# Reading a minibinder interface, swap by swap

The surface covered by the binder combined helices, strand residues and loops, with charged side chains lying among nonpolar ones. It belonged to a pyruvate/ketoisovalerate oxidoreductase catalytic domain-containing protein, and the 79-residue minibinder faced it with its second and third helices.

Target sequence: MKSMNLLVTGVGGQGVVLASDIIGETALAAGFDVKKTDTLGMAQRGGSVVSHVRLAEKVWSPLIKEGEADLLLAFEKLEAARWSHHLKPGAIVIINSYEQPPQSVSLGQEKYPTDKEIIAALKRRTDKIYFIDGNKRAKELGNVRTLNLFMLGCFAAFAPLEDKVWQESISRRMPENIREINLKAFEMGRKEIEGVRIGKS

Starting binder: MTEKEREILEEIVKSFLKQAKEEGKDIDKVINQVLVDAYFEVMDVLGSELSQEDLDFVLEVVDKLWRNKELVKKIYEEL

Predicted starting complex, target first:
């Protein structure tokens, strides 16, 4: 892979921005040029969060235009559907099976879509949809805060970046007492996607 | 790191300690998770605005609190 236009999406409190920062740092350390931007309402509790990450030999601007995303890493199901129009035909979608209805749903102004509706929206652009229960995996590991590194591991299965560079970037961003569990979450995510990609469990 | 940013960090740590107290949790059992939750909340609120030096400072503070849990417990007891 010579370049990637990556969208990382979710809701505030899921660690979306931290995950996208680690991706950018790792890609820089691996020799890529990287530009990254978060659009309005970054770090908002419960609000929509999106991070645009572009990596290539040379990157001229951070924003990913409609139809240009190579990969969507979505921490929340509705957010995945929300950004479906940014997907390139045949793009990769990695979606966490987590539901956090926005205020408009809570106020009765709209309905939270079914999984079938979300998948149908994504399938207008791609069949490469990886539906993952990252929250369950983080719980099994013993800390719900490992979700973002589990999802980062799922992304890493598609990125040509060395494990040592990932481990250094992750370790740099984690407090001492949670480094080991987050490195483990990262490896779990990578292995889960690699197992799915080669058609075995 | 500005004085306002340090105050936000302190307020976030206290907020999670206060929540644990309101939920009746044993601080000795949850102190590690409180500090983890506080770190992630700081990154959500401030993360994109922090220089590398400020990030290193936040990590140093969290690690020091982790190593000095008696200080955290004292703050908890006073809430």

All structures and effects of sequence changes were computed, not measured. Each mutant was made from, and compared with, the baseline, meaning the best design up to that point.

## 1. Leu55Gln and Asp63Gln

These swaps in binder helix 3 were predicted to impair binding. Leu55 had rested against target Arg173, while Asp63 had hydrogen-bonded to the backbone of target Glu176. The mutant could not be placed reliably, and neither glutamine could be blamed alone. The starting design remained the baseline.

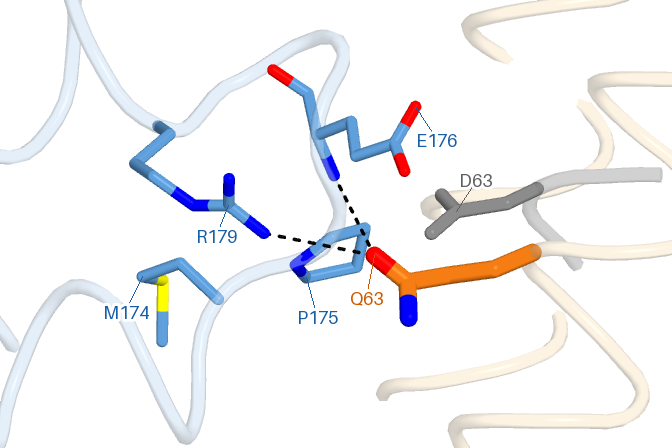
Asp63Gln, with the old side chain in gray, the new one in orange, and target Met174, Pro175, Glu176 and Arg179 in blue. Here and below, any dashes link polar atoms that lie close in one sampled model; the text follows the consensus of the predictions, so the two can differ.

## 2. Leu55Lys

With Leu55Lys, computed binding went up sharply. Where leucine had leaned on target Arg173, lysine formed a salt bridge with Asp21 on a target helix. Its long, positively charged side chain probably supplied what leucine could not: a partner for that carboxylate.

Elsewhere, binder Tyr39 reached target Leu18 and binder Asp44 gained a hydrogen bond to the backbone of target Val17, although binder Gln33 lost its bond to target Asn143. This mutant became the baseline.

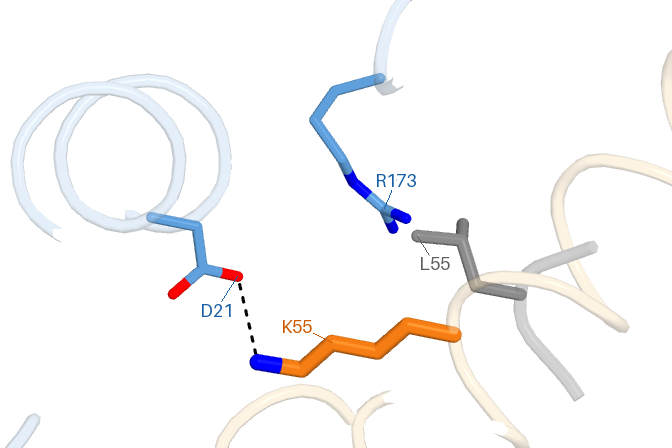
Leu55Lys beside target Asp21 and Arg173.

## 3. Asp63Asn

Asp63Asn brought a predicted loss. Asparagine kept the hydrogen bond to the backbone of target Glu176 and removed the like-charge pairing with that residue, but it gave up the baseline's salt bridge to target Arg179. The attraction apparently outweighed the repulsion, a reason to inspect every neighbor before neutralizing a charge. Asp63 stayed.

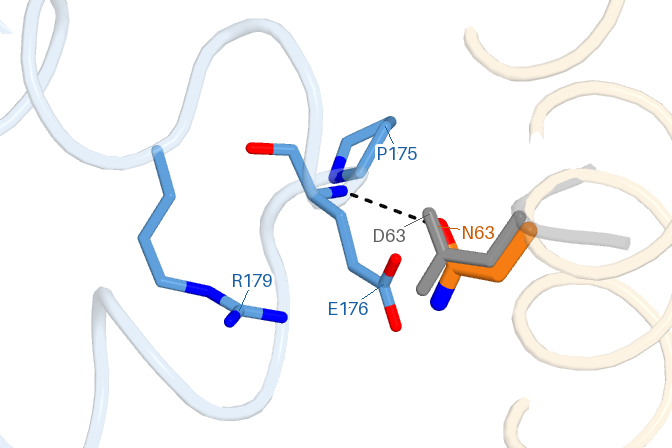
Asp63Asn with target Pro175, Glu176 and Arg179.

## 4. Asp44Gly and Leu59Pro

Computed binding went down with this pair, and it was dropped. Asp44, in binder helix 2, had hydrogen-bonded to the backbone of target Gly13 and Val17, whereas glycine held no lasting contact. In helix 3, proline retained leucine's contacts with target Arg173 and Pro175 but not Met174, and the binder shifted on the target. Glycine and proline both tend to destabilize helices, so either could have contributed.

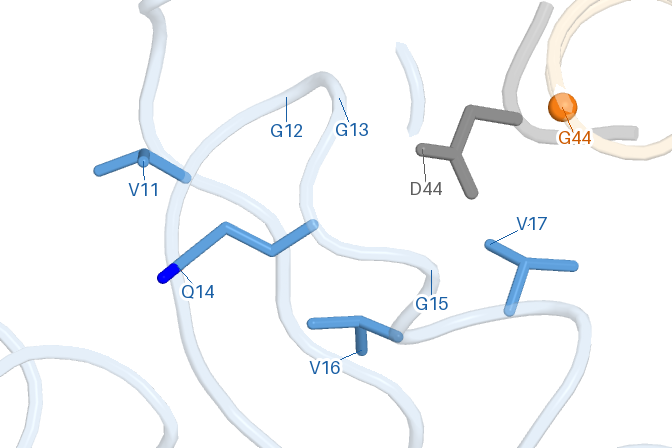
Asp44Gly beside the target stretch from Val11 to Val17.

## 5. Phe40Asn and Leu59Trp

These swaps caused a large predicted loss and were not kept. Phe40, in binder helix 2, had nestled among target Gly15, Leu18, Arg145, Asn148 and Met174, and Leu59 had lain along target Arg173 to Pro175. No dependable arrangement emerged for the mutant. A small, polar asparagine may have left the ring's space unfilled, or tryptophan may have crowded the target loop.

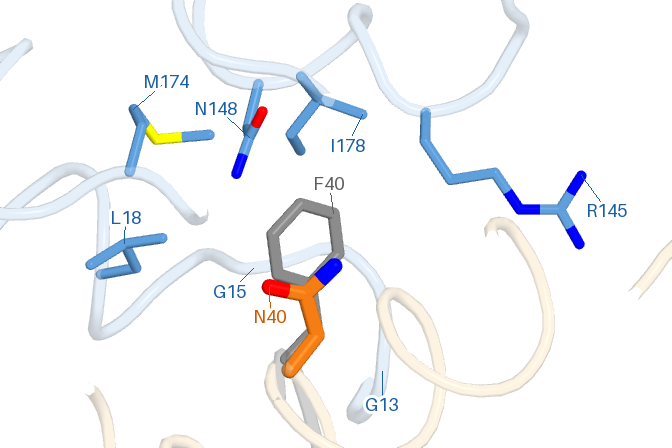
Phe40Asn, overlaid on the earlier design's pose, with target residues including Leu18, Arg145, Met174 and Ile178.

## 6. Asp44Asn

Asp44Asn was predicted to impair binding severely, so aspartate stayed. It had bonded to the backbone of target Gly13 and Val17, and with asparagine the binder's position became uncertain. The two side chains are nearly the same size, which suggested that the carboxylate itself mattered. Such a group is well suited to accepting hydrogen bonds from backbone NH groups.

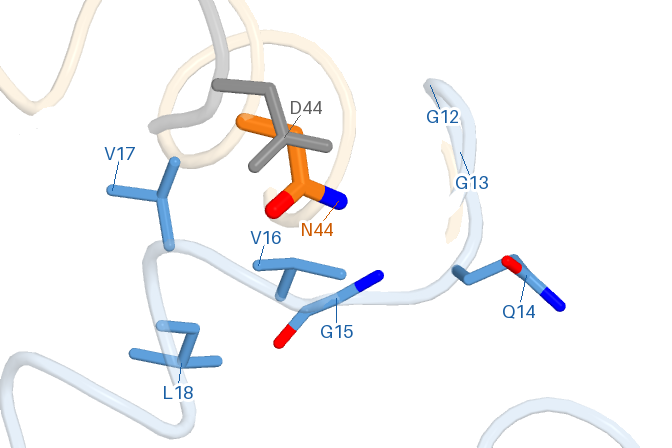
Asp44Asn alongside target residues Gly12 to Leu18.

## 7. Trp66Ser

Trp66Ser left computed binding essentially unchanged. The tryptophan in binder helix 3 had covered target Glu176 and Asn177, which serine only grazed. Meanwhile, binder Asn32 met target Asn177 and binder Gln33 regained its hydrogen bond to target Asn143. Either the large ring contributed little or these contacts compensated. The baseline retained Trp66.

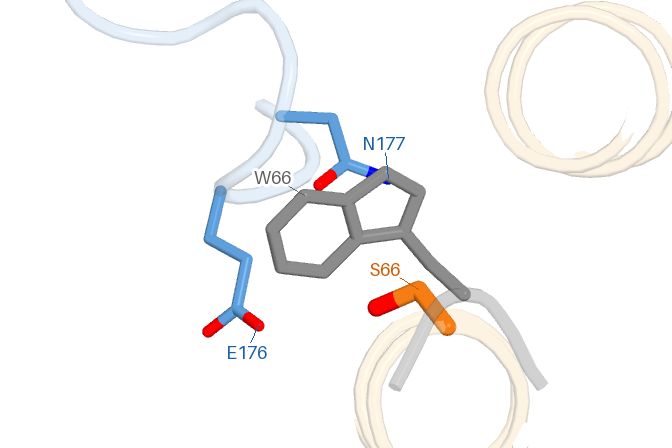
Trp66Ser next to target Glu176 and Asn177.

## 8. Tyr39Val and Glu41Trp

Computed binding fell steeply with these helix 2 swaps, and both were discarded. Tyr39 had touched target Leu18 and Pro175 and hydrogen-bonded to the backbone of target Arg173, while Glu41 had formed a salt bridge with target Arg45. The mutant gave no trustworthy complex. Valine lacks tyrosine's reach and hydroxyl, and tryptophan lacks glutamate's charge, so either loss might have been responsible.

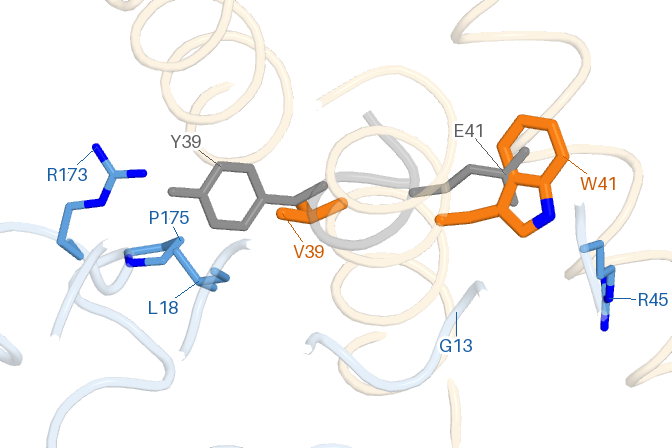
Tyr39Val and Glu41Trp with target Gly13, Leu18, Arg45, Arg173 and Pro175.

## 9. Lys55Ser and Asp63Tyr

This pair produced a large predicted loss, leaving the baseline in place. Lys55 had paired with target Asp21, and Asp63 with target Arg179. Neither neutral replacement could form a salt bridge, and the mutant's placement was unresolved. The result fitted the earlier evidence for charge at both positions without separating their contributions.

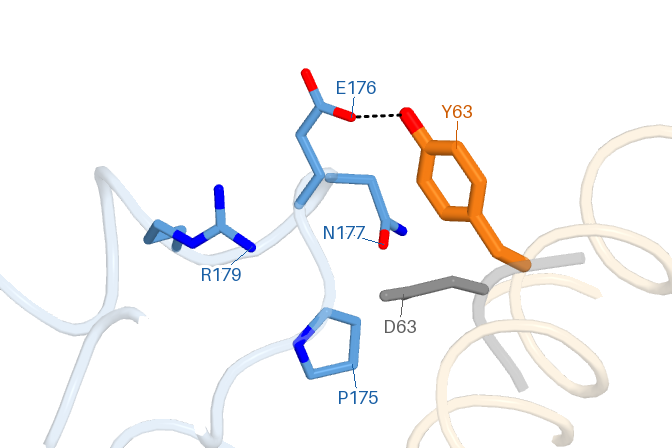
Asp63Tyr near target Pro175, Glu176, Asn177 and Arg179.

## 10. Asp37Tyr

Asp37Tyr was predicted to impair binding greatly and was set aside. Aspartate had linked binder helix 2 to target Arg145 through a salt bridge; with tyrosine, no reliable binding geometry was found. The missing charge, the added bulk or both could explain this.

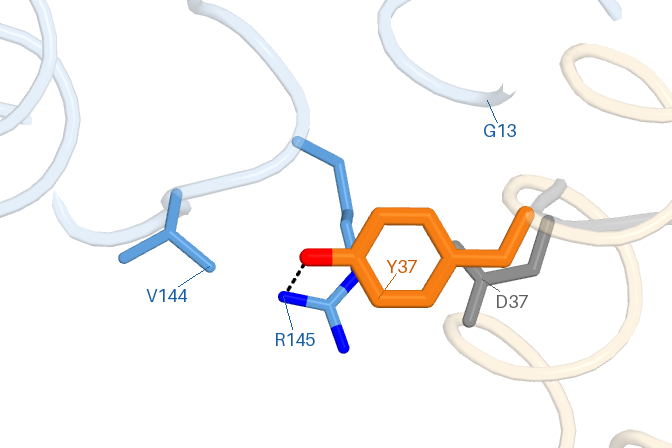
Asp37Tyr with target Gly13, Val144 and Arg145.

## 11. Asp37Glu and Lys55Glu

With these swaps, computed binding went far down, and neither was retained. Glu37 touched target Arg145 but lost the salt bridge, suggesting that side-chain length mattered as well as charge. Glu55 gained a salt bridge to target Arg173 but put a negative charge near target Asp21, and binder Asp56 lost its own bridge to that arginine. The new ion pair thus came with several plausible costs.

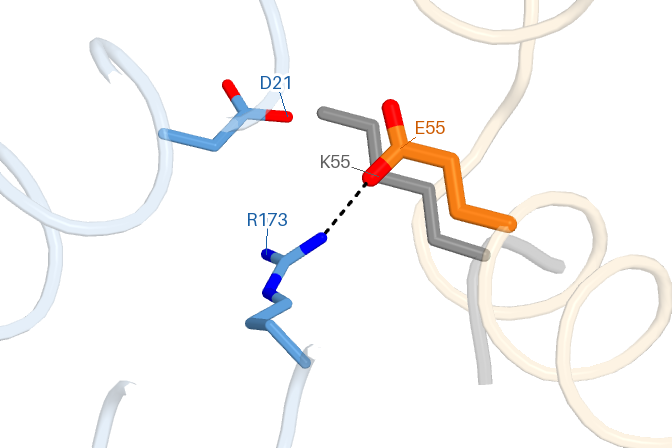
Lys55Glu beside target Asp21 and Arg173.

## 12. Asp44Thr and Ser48Pro

A large predicted loss followed these helix 2 swaps, so the baseline stood. Asp44 had engaged the target backbone at Gly13 and Val17, and Ser48 had sat against Asp38 on a target strand. The new contacts could not be read with confidence. Threonine removed the carboxylate, while proline may have distorted the helix.

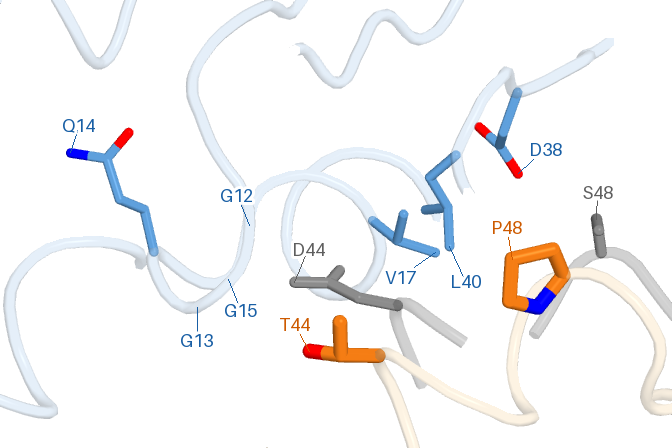
Asp44Thr and Ser48Pro with target residues including Gly13, Val17, Asp38 and Leu40.

## 13. Asp44Tyr

Asp44Tyr sent computed binding down sharply and was rejected. The mutant had no well-defined position on the target. A bulky, neutral ring was probably a poor substitute for a compact carboxylate against the backbone of target Gly13 and Val17, in keeping with the other replacements here.

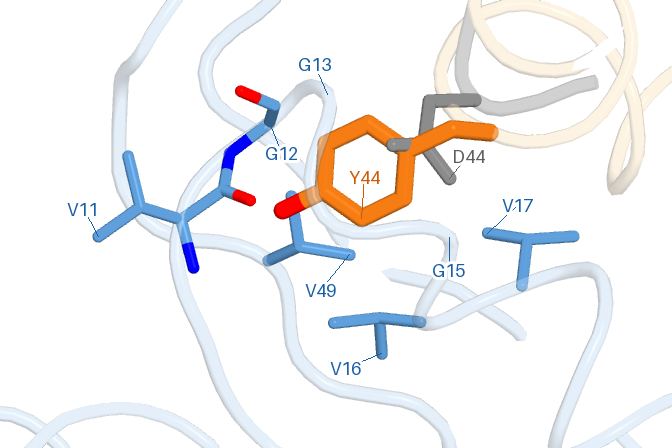
Asp44Tyr, overlaid on the earlier design's pose, with target residues including Gly13, Gly15, Val17 and Val49.

## 14. Phe40Tyr and Leu59Val

Together, these swaps were predicted to improve binding. Tyr40 preserved the ring's contacts with target Leu18 and Arg145, exchanged target Gly15, Asn148 and Met174 for Ile178, and hydrogen-bonded to target Asn182. The smaller Val59 still met target Arg173 and Pro175, though no longer Met174.

Binder Gln52 also engaged target Glu25 and Arg172, while some contacts disappeared, including the bond from binder Asp44 to target Val17. The new hydroxyl offered a plausible explanation, but neither swap was tested alone. Both entered the baseline.

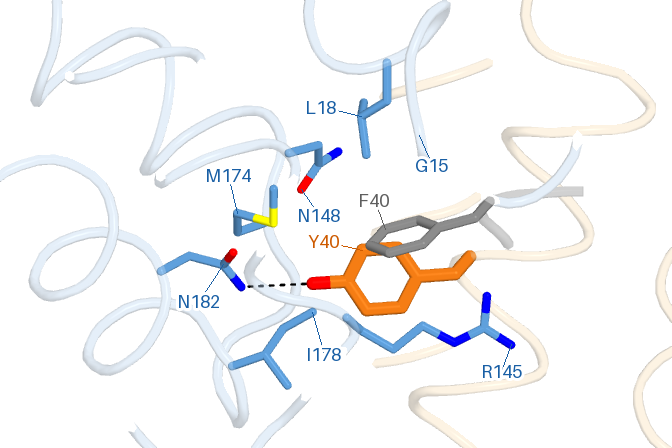
Phe40Tyr among target residues including Leu18, Arg145, Ile178 and Asn182.

## 15. Val62Phe and Arg67Lys

These helix 3 swaps gave a predicted gain, and both were carried forward. Phe62 lay against target Pro175, as valine had, while Lys67 only brushed target Glu176, with which arginine had formed a salt bridge. Binder Trp66 also reached target Pro175 and binder Val36 regained target Arg145, though binder Tyr39 left target Leu18. Aromatic rings often sit favorably against proline, which may have outweighed the lost bridge, but the swaps' effects were not separated.

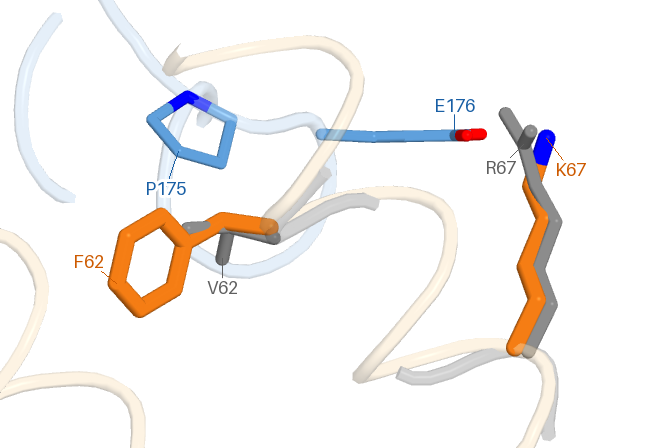
Val62Phe and Arg67Lys with target Pro175 and Glu176.

## 16. Tyr40Asp

Tyr40Asp led to a large predicted loss, so tyrosine stayed. Aspartate made a salt bridge with target Arg145 but surrendered the contacts with target Leu18 and Ile178 and the hydrogen bond to target Asn182. Charge pairing apparently could not replace a ring that filled this partly nonpolar site.

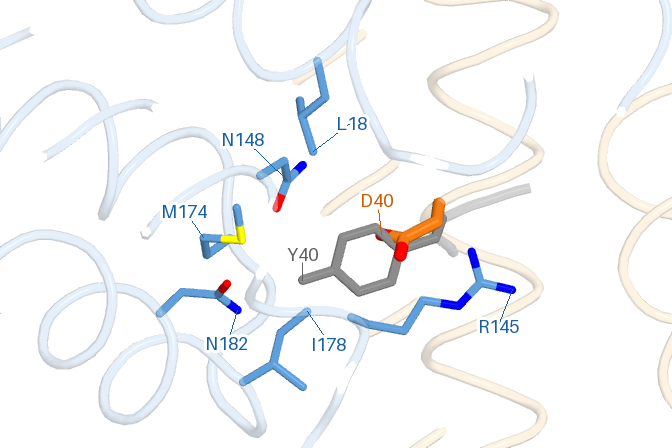
Tyr40Asp with target residues including Leu18, Arg145, Ile178 and Asn182.

## The best design and what the predictions favored

Mutant 15 was the best overall, with predicted binding far above the start. It carried Phe40Tyr, Leu55Lys, Leu59Val, Val62Phe and Arg67Lys.

Final binder: MTEKEREILEEIVKSFLKQAKEEGKDIDKVINQVLVDAYYEVMDVLGSELSQEDKDFVVEVFDKLWKNKELVKKIYEEL

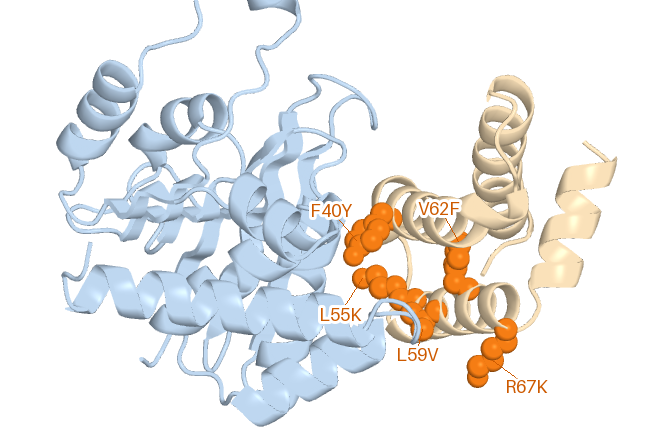
The final complex, with the target in pale blue, the binder in pale orange and side chains that differ from the start as orange spheres.

The predictions favored a nonpolar center flanked by well-placed charges. On binder helix 2, that meant an aromatic residue at 40, against target Leu18 and Ile178, and a short acid at 37, paired with target Arg145. Binder Tyr39 and Glu41 seemed worth preserving, though they were only changed together. Aspartate was preferred at binder position 44 whenever tested, even though it was not among the final design's contacts.

On binder helix 3, the favored residues were lysine at 55, facing target Asp21, and aspartate at 63, beside the target loop. Nonpolar side chains at binder positions 59 and 62 covered target Pro175, while position 66 tolerated serine. The predictions argued against neutralizing or reversing the key charges, replacing the ring at 40 with a small polar group and, less conclusively, putting glycine or proline into the binding helices.